Antibody Fv against a bacterial multi-ubiquitin domain-containing protein

The Fv covers a patch of strands on this bacterial multi-ubiquitin domain-containing protein, along with nearby loops and a little of a helix. The surface mixes acidic and basic side chains with exposed tryptophan, proline and valine. All structures here are computational predictions, and every outcome is calculated from their interfaces rather than measured.

The target sequence, possibly one domain of the protein, is: MAVEKDIEVEVWVNDKPVVLRGVRQTGASIKQAAITEGVRIDEDFVLSIELGGGRTKLVGDDDEVVVRAGERFLAIENDDNS

The starting Fv is: VH: EVQLQQSGPELVKPGASVKMSCKASGYTFTGFVIHWVKQKPGQGLEWIGYIQIENGETKYNEKFKGKATLTSDKSSSTAYMELSSLTSEDSAVYYCARGRLMVYWGQGTLVTVSA VL: DIVMTQSPATLSVTPGDRVSLSCRASQSIGDYVHWYRQKSHESPRLLIKYADQLMSGIPSRFSGSGSGSDFTLSINSVEPEDVGVYYCQNSYGNRYTFGSGTKLEIK

Computed backbone of the complex, before any changes:
């Protein structure tokens, strides 16, 4: 039986490729994978997914998402604590 | 083990077309892009384009629009590049590479265009 | 298109030398630059991603630096196995351009 976590898909975070293990992710897990792959963000950044046509949707740390290869995420520094 | 096995060398005449293959194994084929890169003998690397296997979307270097066509077949885990209207300028080794960072490369396909 | 200019075109050195290879982008590209080495009759190999991040399995004598438009690959102490052609590559804006390459050879 193929385990879903053995599936690798490549997405974008801040225009940098990030390989995710498994298609079922959360905002937190996507950011952590990006950090591990050398994208210069941290866990407090605000994550969004691009929907096409210039539209984006926020992906909270606990929001579940089913990812597809080539999807584009944007992680922006959170200024709320400045 | 990630492997990209490319088709063998091609000797073709000017004006013809050639289609080469890049068979992937050892990973989720639909999870990554496949890039194609040209290298003329004794010269540098030139990016041709990529195909996003998941949805079939392509992006081309402007220089190669109309020259190269990128396709794939998910059922055989194979990416293809077709070159049209061949001239001597198309004589080169053509590589496929997996992933946006091009970590894994095929061994290359030599194309020789000769009258 | 972003042009990647590499210098020198050829660098002839003695084993043990410290060398630096230059790559200049025609516009600012942040850290979206990568370095490959191609040995004779082989496919290119990614050495350094995002200007300064050494790939797993690459010897620590290799390092990268720079940001914006000026980038450097350094080899602390060249070994005979390091011969080959080194390419920098831009990936800014989801477009991919290679520099013309620097050939590293041993005297």
């Amino acid at each position: 039986m193929a385990v879903e976590k053995d599936i690798e898909v490549e997405v974008w975070v801040n225009d940098k490729p990030v390989v995710l293990r498994g298609v079922r992710q959360t905002g937190a897990s996507i950011k952590q994978a990006a950090i591990t792959e050398g994208v210069r963000i941290d866990e407090d950044f605000v994550l969004s997914i691009e929907l096409g046509g210039g539209r984006t949707k926020l992906v909270g740390d606990d929001d579940e998402v089913v990812v597809r290869a080539g999807e584009r995420f944007l992680a922006i520094e959170n200024d709320d604590n400045s | 083990e990630v492997q990209l096995q490319q088709s063998g060398p091609e000797l073709v005449k000017p004006g013809a077309s050639v289609k080469m293959s890049c068979k992937a194994s050892g990973y989720t084929f639909t999870g990554f892009v496949i890039h194609w890169v040209k290298q003329k003998p004794g010269q540098g690397l030139e990016w041709i384009g990529y195909i996003q296997i998941e949805n079939g979307e392509t992006k081309y270097n402007e220089k190669f629009k109309g020259k190269a066509t990128l396709t794939s077949d998910k059922s055989s885990s194979t990416a293809y590049m077709e070159l049209s209207s061949l001239t001597s300028e198309d004589s080169a080794v053509y590589y496929c590479a997996r992933g946006r960072l091009m970590v894994y490369w095929g061994q290359g396909t030599l194309v020789t265009v000769s009258a | 298109d972003i042009v990647m200019t590499q210098s020198p075109a050829t660098l002839s050195v003695t084993p043990g030398d410290r060398v630096s290879l230059s790559c200049r982008a025609s516009q600012s590209i942040g850290d979206y630059v990568h370095w490959y080495r191609q040995k004779s009759h082989e496919s290119p190999r990614l050495l350094i991603k995002y200007a300064d991040q050494l790939m797993s399995g690459i010897p620590s004598r290799f390092s990268g630096s720079g940001s914006g438009s000026d980038f450097t690959l350094s080899i602390n102490s060249v070994e005979p196995e390091d011969v080959g052609v080194y390419y920098c590559q831009n990936s800014y804006g989801n477009r991919y351009t290679f520099g013309s390459g620097t050939k590293l050879e041993i005297k």

Numbering runs sequentially along each chain. At the start, heavy CDR-H1 lies along the strand holding target E8 and E10, CDR-H2 meets target R68 and A69, and CDR-H3 rests on target E10, W12 and P17. The light chain reaches target W12, K16, E37, G38 and R40. Each mutant is made from the incumbent, the best design so far, and compared with it.

Should heavy G31->L and light Y50->F be adopted, the target is predicted to be held much more weakly. In the incumbent, heavy G31 makes a backbone-to-backbone hydrogen bond with target E10, and light Y50 lies against target K16. The mutant has no reliable pose. Leucine may crowd the strand, or the tyrosine hydroxyl may be missed, but the pair cannot be separated.

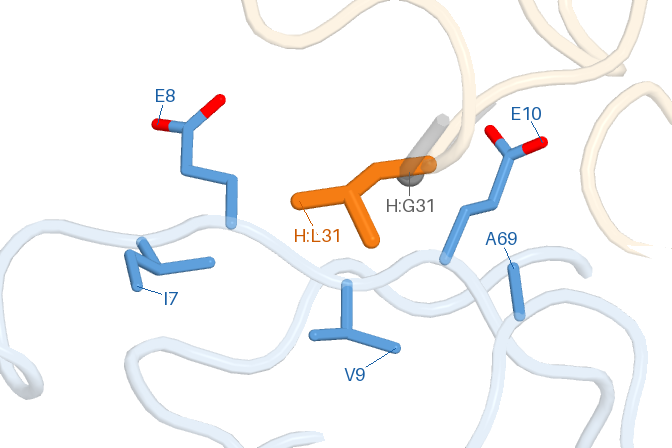
Heavy G31->L beside target I7, E8, V9, E10 and A69, with the old side chain gray, the new one orange and target residues blue. In every panel, a dashed line is a polar contact in that particular model; the description keeps to bonds found in a majority of the models.

Once heavy G31->I and heavy R100->K are introduced, the modelled interaction weakens sharply. Heavy R100 in CDR-H3 hydrogen-bonds to target E10 through its backbone and rests on E10, W12 and P17. The mutant cannot be placed with confidence. Lysine keeps the charge and much of the reach, so suspicion falls more on the branched isoleucine beside the strand.

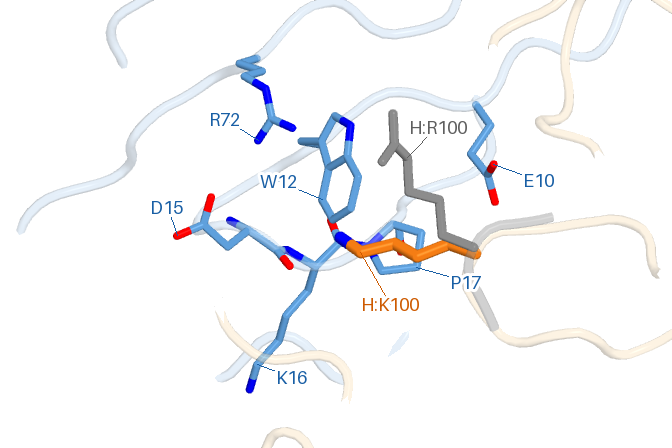
Heavy R100->K laid onto the incumbent's pose, with target E10, W12, K16, P17 and R72.

Heavy F32->Y and light D31->G are evaluated for their effect on binding, and the predicted call is strongly unfavorable. Heavy F32 covers target E8, E10 and V19, while light D31 in CDR-L1 forms salt bridges with target K16 and R40. No dependable pose emerges. Glycine cannot supply those charge pairs, and the added hydroxyl may fit poorly where the ring sits.

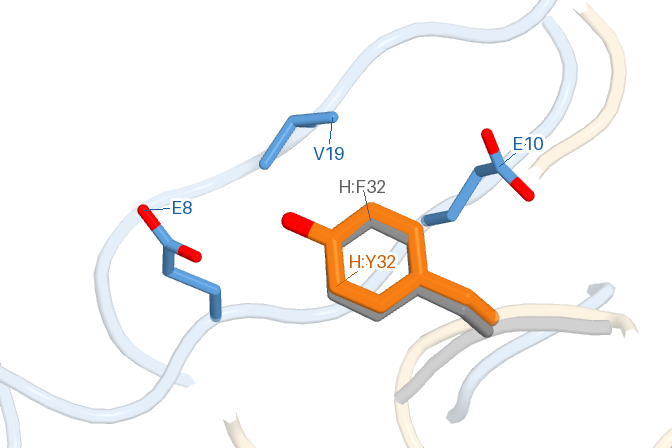
Heavy F32->Y laid onto the incumbent's pose, with target E8, E10 and V19.

Should heavy T30->D and light Q53->L be adopted, the target is expected to be held about equally tightly. Heavy position 30 only grazes target A69 with either side chain. Leucine at light 53, in CDR-L2, still touches target G38 but loses the glutamine's hydrogen bond to its backbone, which suggests that bond is dispensable here. The incumbent stays.

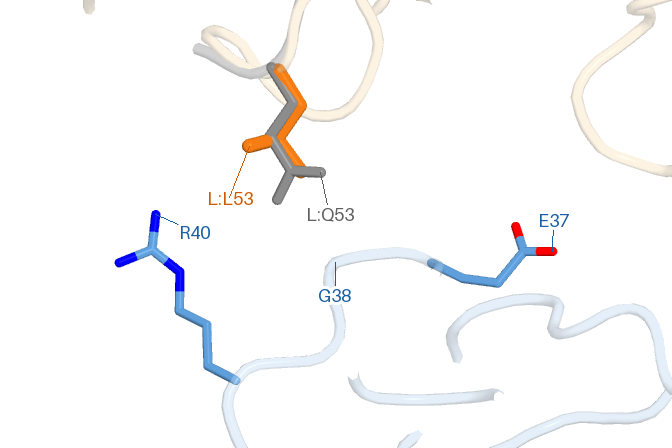
Light Q53->L with target E37, G38 and R40.

Once heavy G31->V and heavy F32->R are introduced, the predicted interaction becomes far weaker. These CDR-H1 neighbors supply the backbone bond to target E10 and the ring over E8, E10 and V19, and the mutant finds no convincing pose. Arginine might seem suited to the glutamates, but it gives up a flat hydrophobic face while valine adds bulk next door.

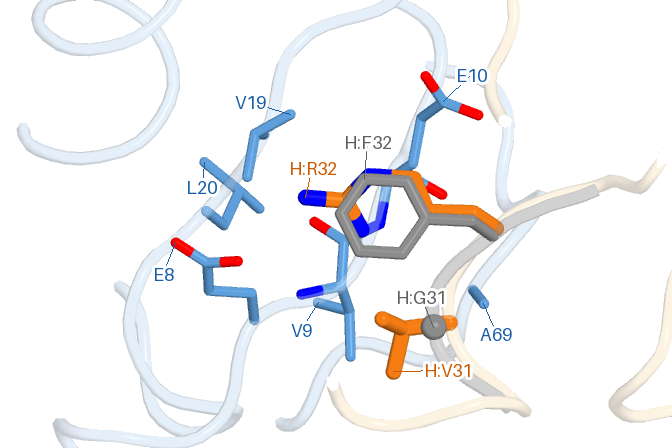
Heavy G31->V and F32->R laid onto the incumbent's pose, with target E8, V9, E10 and V19.

For heavy G99->D with light Y96->K, the computed call on binding is neutral. Heavy G99 hardly meets target E10, and aspartate brings a like charge near it. Light position 96 in CDR-L3 gives up a faint touch on target W12, while heavy R100 no longer sits close to the similarly charged target R72. These shifts may offset one another, and neither edit is kept.

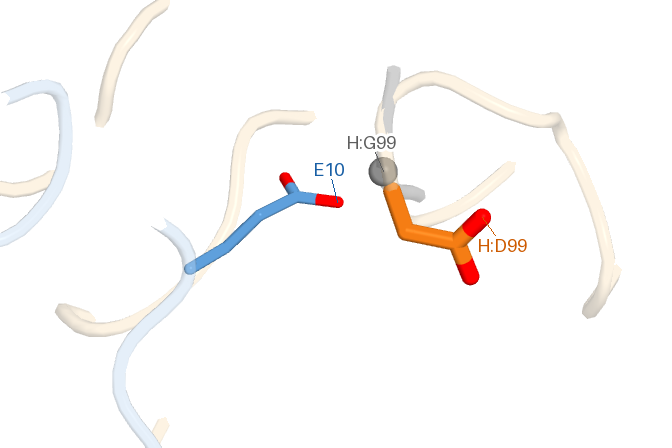
Heavy G99->D with target E10.

Should light D52->N and light N94->G be adopted, the modelled hold on the target will be weaker. Light D52 forms a salt bridge with target R40, and light N94 leans on target W12. The mutant's pose is uncertain. Neutralizing the acid and removing the side chain beside the tryptophan could each account for the loss.

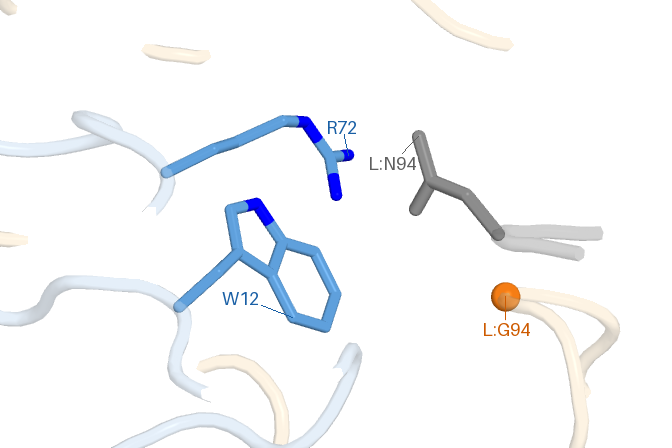
Light N94->G with target W12 and R72.

Once heavy G99->N and heavy R100->K are introduced, the predicted interaction strengthens. Asparagine hydrogen-bonds to target E10, which glycine only brushed, and its neutral amide suits an acidic partner. Lysine preserves the arginine's contacts, including the like charge near target R72. Heavy T28 also settles against target I7, and heavy E54 against R68. The new hydrogen bond is a plausible cause, though the edits are not tested apart. This mutant becomes the incumbent.

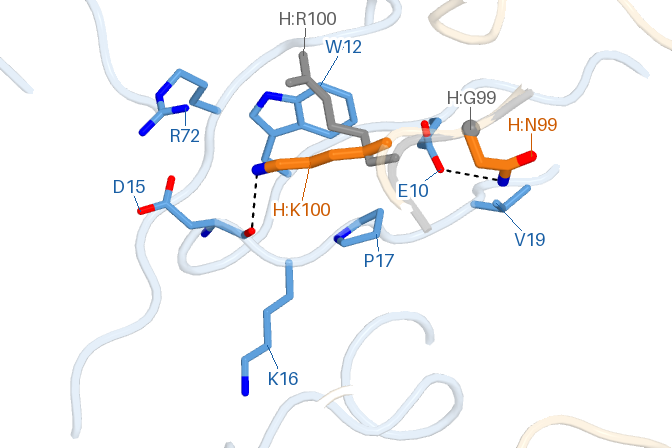
Heavy G99->N and R100->K with target E10, W12, P17 and R72.

Heavy T28->D and heavy E54->Y together receive a strongly unfavorable prediction for binding. Heavy T28 touches the hydrophobic target I7, and heavy E54 in CDR-H2 lies against target R68 in a salt bridge. The mutant has no trustworthy placement. Aspartate is a poor partner for isoleucine, and tyrosine cannot replace the charge pair, so either may be responsible.

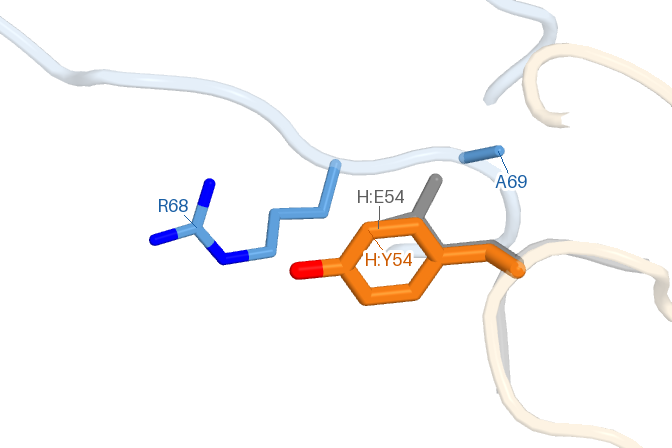
Heavy E54->Y with target R68 and A69.

Should heavy N99->K and light Y32->H be adopted, the computed grip on the target will be much looser. Heavy N99 has its hydrogen bond to target E10, whereas light Y32 now only skims target N14, D15 and K16. No reliable pose is found. Lysine would complement the glutamate's charge, but it may be too long for a position that has accepted only small residues.

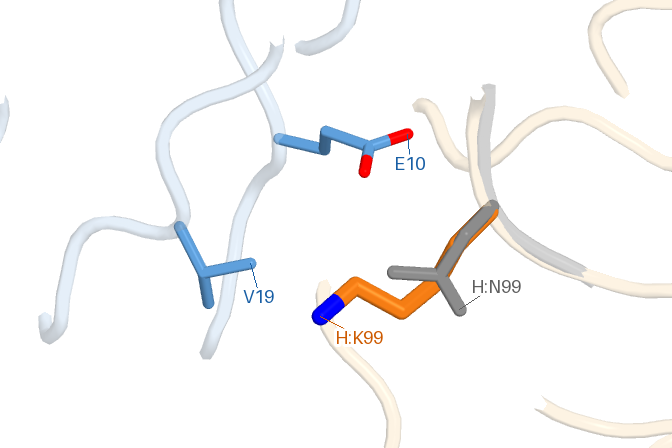
Heavy N99->K laid onto the incumbent's pose, with target E10 and V19.

Once heavy E54->R and heavy N99->D are introduced, the modelled interaction weakens greatly. The salt bridge to target R68 and the hydrogen bond to target E10 would each give way to a like-charge pairing, and the complex is not confidently placed. Aspartate at heavy 99 is tolerated in an earlier mutant, so the reversal at 54 is the likelier problem, although the backgrounds differ.

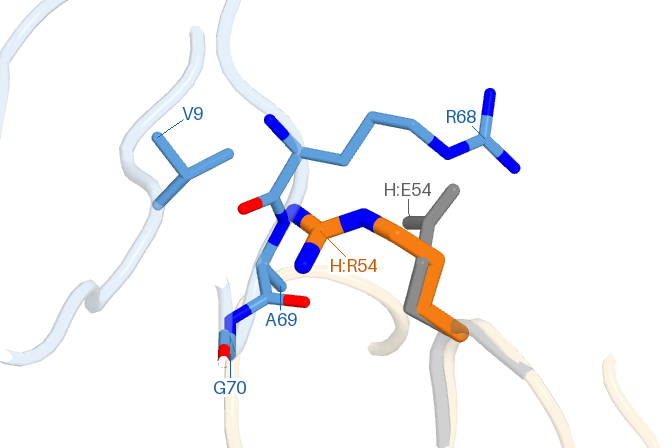
Heavy E54->R laid onto the incumbent's pose, with target R68, A69 and G70.

Heavy T30->V and light Y50->F are evaluated, and the predicted effect on binding is very unfavorable. Heavy T30 scarcely reaches target A69, and light Y50 lies on target K16. The mutant's pose is unresolved, and the contacts do not explain so large a loss. Both mutants with light F50 fare badly, hinting that this position prefers a polar tip.

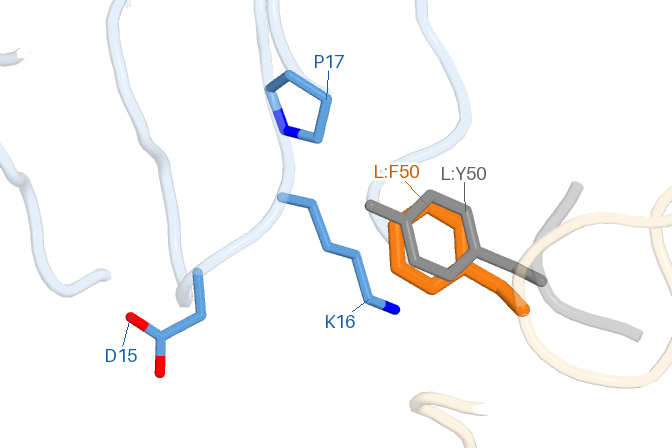
Light Y50->F with target D15, K16 and P17.

Should heavy T30->L and heavy E54->Y be adopted, the target is expected to be held far more weakly. Leucine replaces a marginal contact with target A69, and tyrosine removes the acid facing target R68. Again there is no dependable pose. Every mutant so far without that acid fares badly, which points to the salt bridge, though each carries another edit.

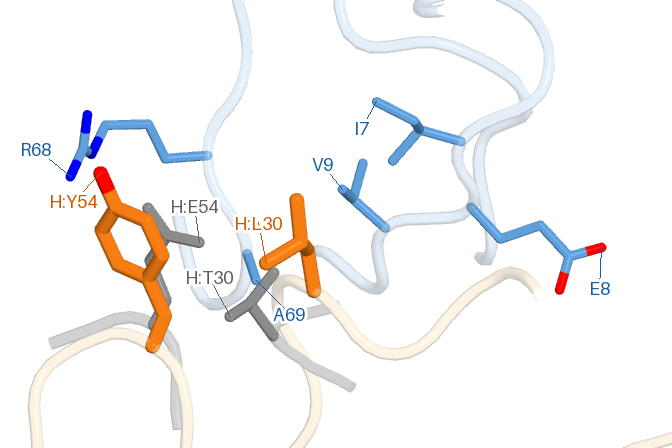
Heavy E54->Y and T30->L laid onto the incumbent's pose, with target I7, E8, R68 and A69.

Once heavy K100->H and light Y32->D are introduced, the predicted interaction strengthens greatly. Histidine keeps the backbone bond to target E10 and the packing on E10, W12 and P17. Being mostly uncharged, it also ends the like-charge encounter with target R72. Light D32 has no steady contact in this model, but it adds negative charge in the region of target K16. Either change may help, and both pass into the new incumbent.

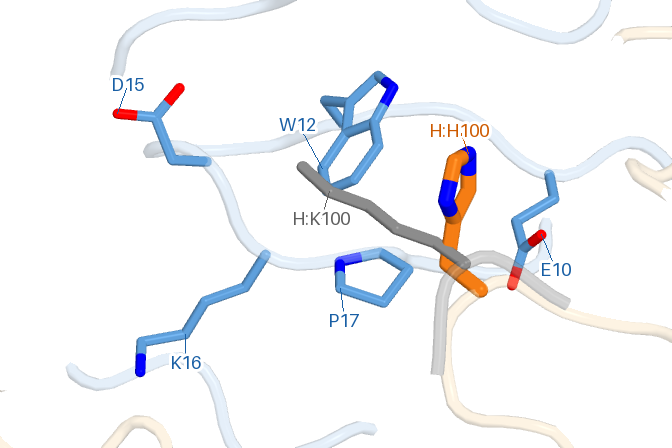
Heavy K100->H with target E10, W12, K16 and P17.

For heavy G31->N with heavy R98->I, the computed call on binding is strongly unfavorable. Asparagine retains the backbone bond to target E10, bonds to the backbone of E8 and touches E8 and V9. Heavy N99 also packs against E10. However, heavy 98 loses its faint contact with E8, heavy T28 leaves target I7, and heavy E54 stops packing against R68. A side chain at 31 may displace its neighbors, or R98 may support the loop. The incumbent stays.

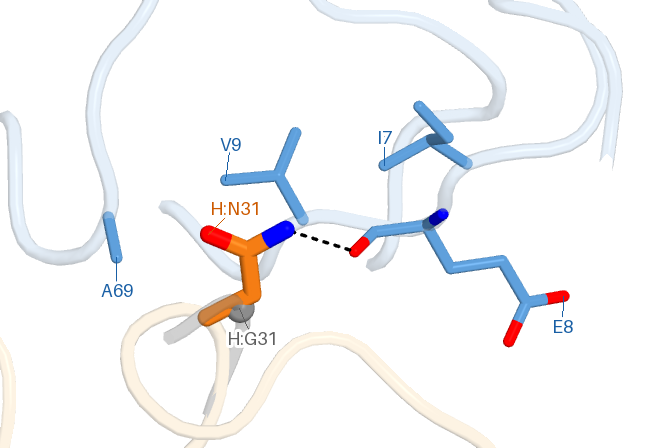
Heavy G31->N with target I7, E8, V9 and A69.

Should heavy E54->D and heavy H100->V be adopted, the modelled hold on the target will be about the same. The shorter acid keeps the salt bridge to target R68 without the packing. Valine reproduces the histidine's contacts with target E10, W12 and P17. This suggests that charge matters more than length at 54, and that 100 needs no ring. Neither edit is carried forward.

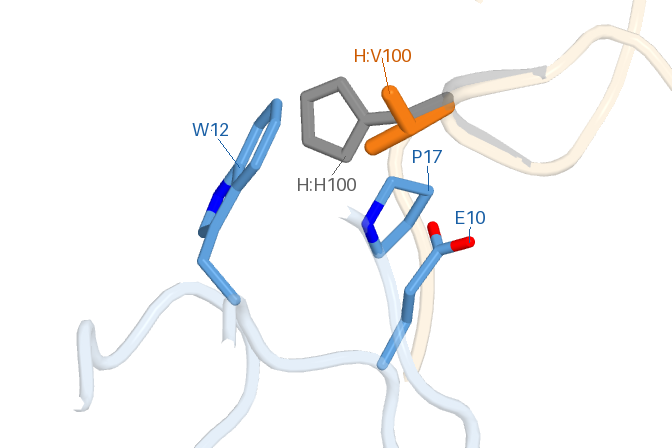
Heavy H100->V with target E10, W12 and P17.

Once heavy G31->V and light D31->K are introduced, the predicted interaction weakens markedly. Valine keeps the backbone bond to target E10 and touches E8 and V9, but heavy T28 and E54 lose their packing on target I7 and R68, as they do with asparagine at 31. Light K31 trades the salt bridges to target K16 and R40 for a like charge near R40, and light Y50 leaves K16. Crowding and repulsion probably both contribute.

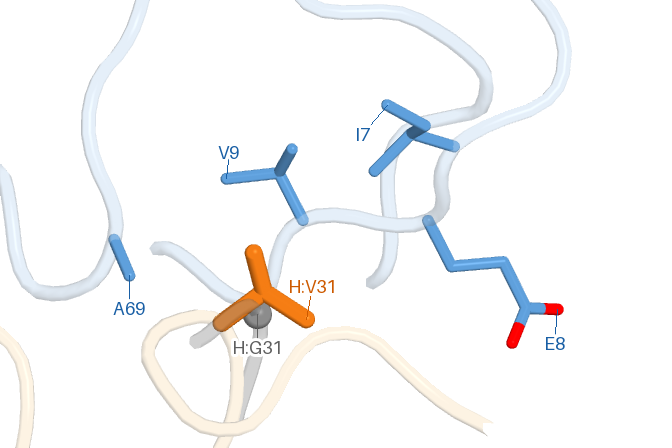
Heavy G31->V with target I7, E8, V9 and A69.

Heavy L101->I and light Y50->R are evaluated for binding, and the predicted call is favorable. Isoleucine rests on target P17 as leucine does. Arginine still lies along target K16, despite their like charges, and adds a hydrogen bond to the backbone of target E37, as does light Q53. The long, polar side chain may help by reaching the helix, though its share is not isolated. This mutant becomes the incumbent.

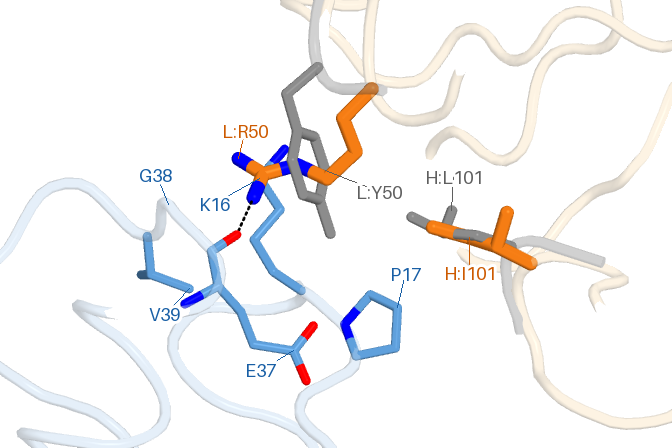
Light Y50->R and heavy L101->I with target K16, P17, E37 and G38.

That incumbent is the best design overall, with a confidently modelled interface and predicted binding far better than the start. It carries heavy G99->N, R100->H and L101->I, and light Y32->D and Y50->R. In its model, light D31 and D32 both form salt bridges with target K16, and light K49 forms one with target E37. Heavy E54 packs against target R68, but that salt bridge, the light-chain bridges to R40 and the heavy N99 hydrogen bond are no longer evident.

Its sequence is: VH: EVQLQQSGPELVKPGASVKMSCKASGYTFTGFVIHWVKQKPGQGLEWIGYIQIENGETKYNEKFKGKATLTSDKSSSTAYMELSSLTSEDSAVYYCARNHIMVYWGQGTLVTVSA VL: DIVMTQSPATLSVTPGDRVSLSCRASQSIGDDVHWYRQKSHESPRLLIKRADQLMSGIPSRFSGSGSGSDFTLSINSVEPEDVGVYYCQNSYGNRYTFGSGTKLEIK

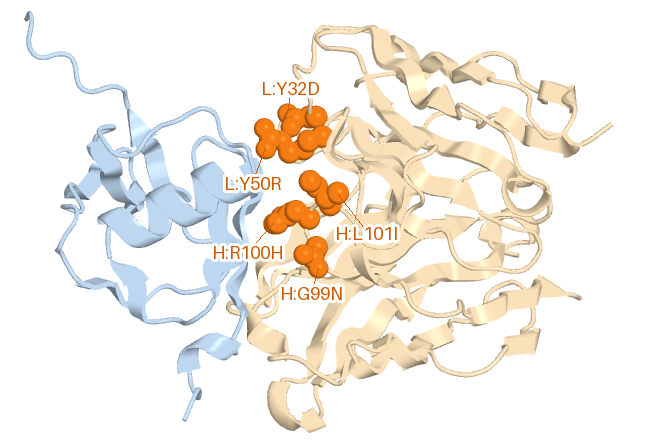
The final complex, with the target pale blue, the binder pale orange and side chains that differ from the start as orange spheres.

With the caution that every edit is tested in a pair, the predictions favor a close fit along the target's E8 to E10 strand, with glycine at heavy 31 and phenylalanine at heavy 32. Over target E10, W12 and P17, they favor a small residue such as asparagine at heavy 99, an uncharged one such as histidine or valine at 100, and an aliphatic one at 101, with light N94 kept beside W12. They also favor acids at heavy 54 for target R68 and at light 31 and 32 for target K16, and a long hydrogen-bond donor at light 50 for the E37 backbone. They argue against adding a side chain at heavy 31, stripping the polar tip from light 50, and removing or reversing the acids that face the target's basic residues.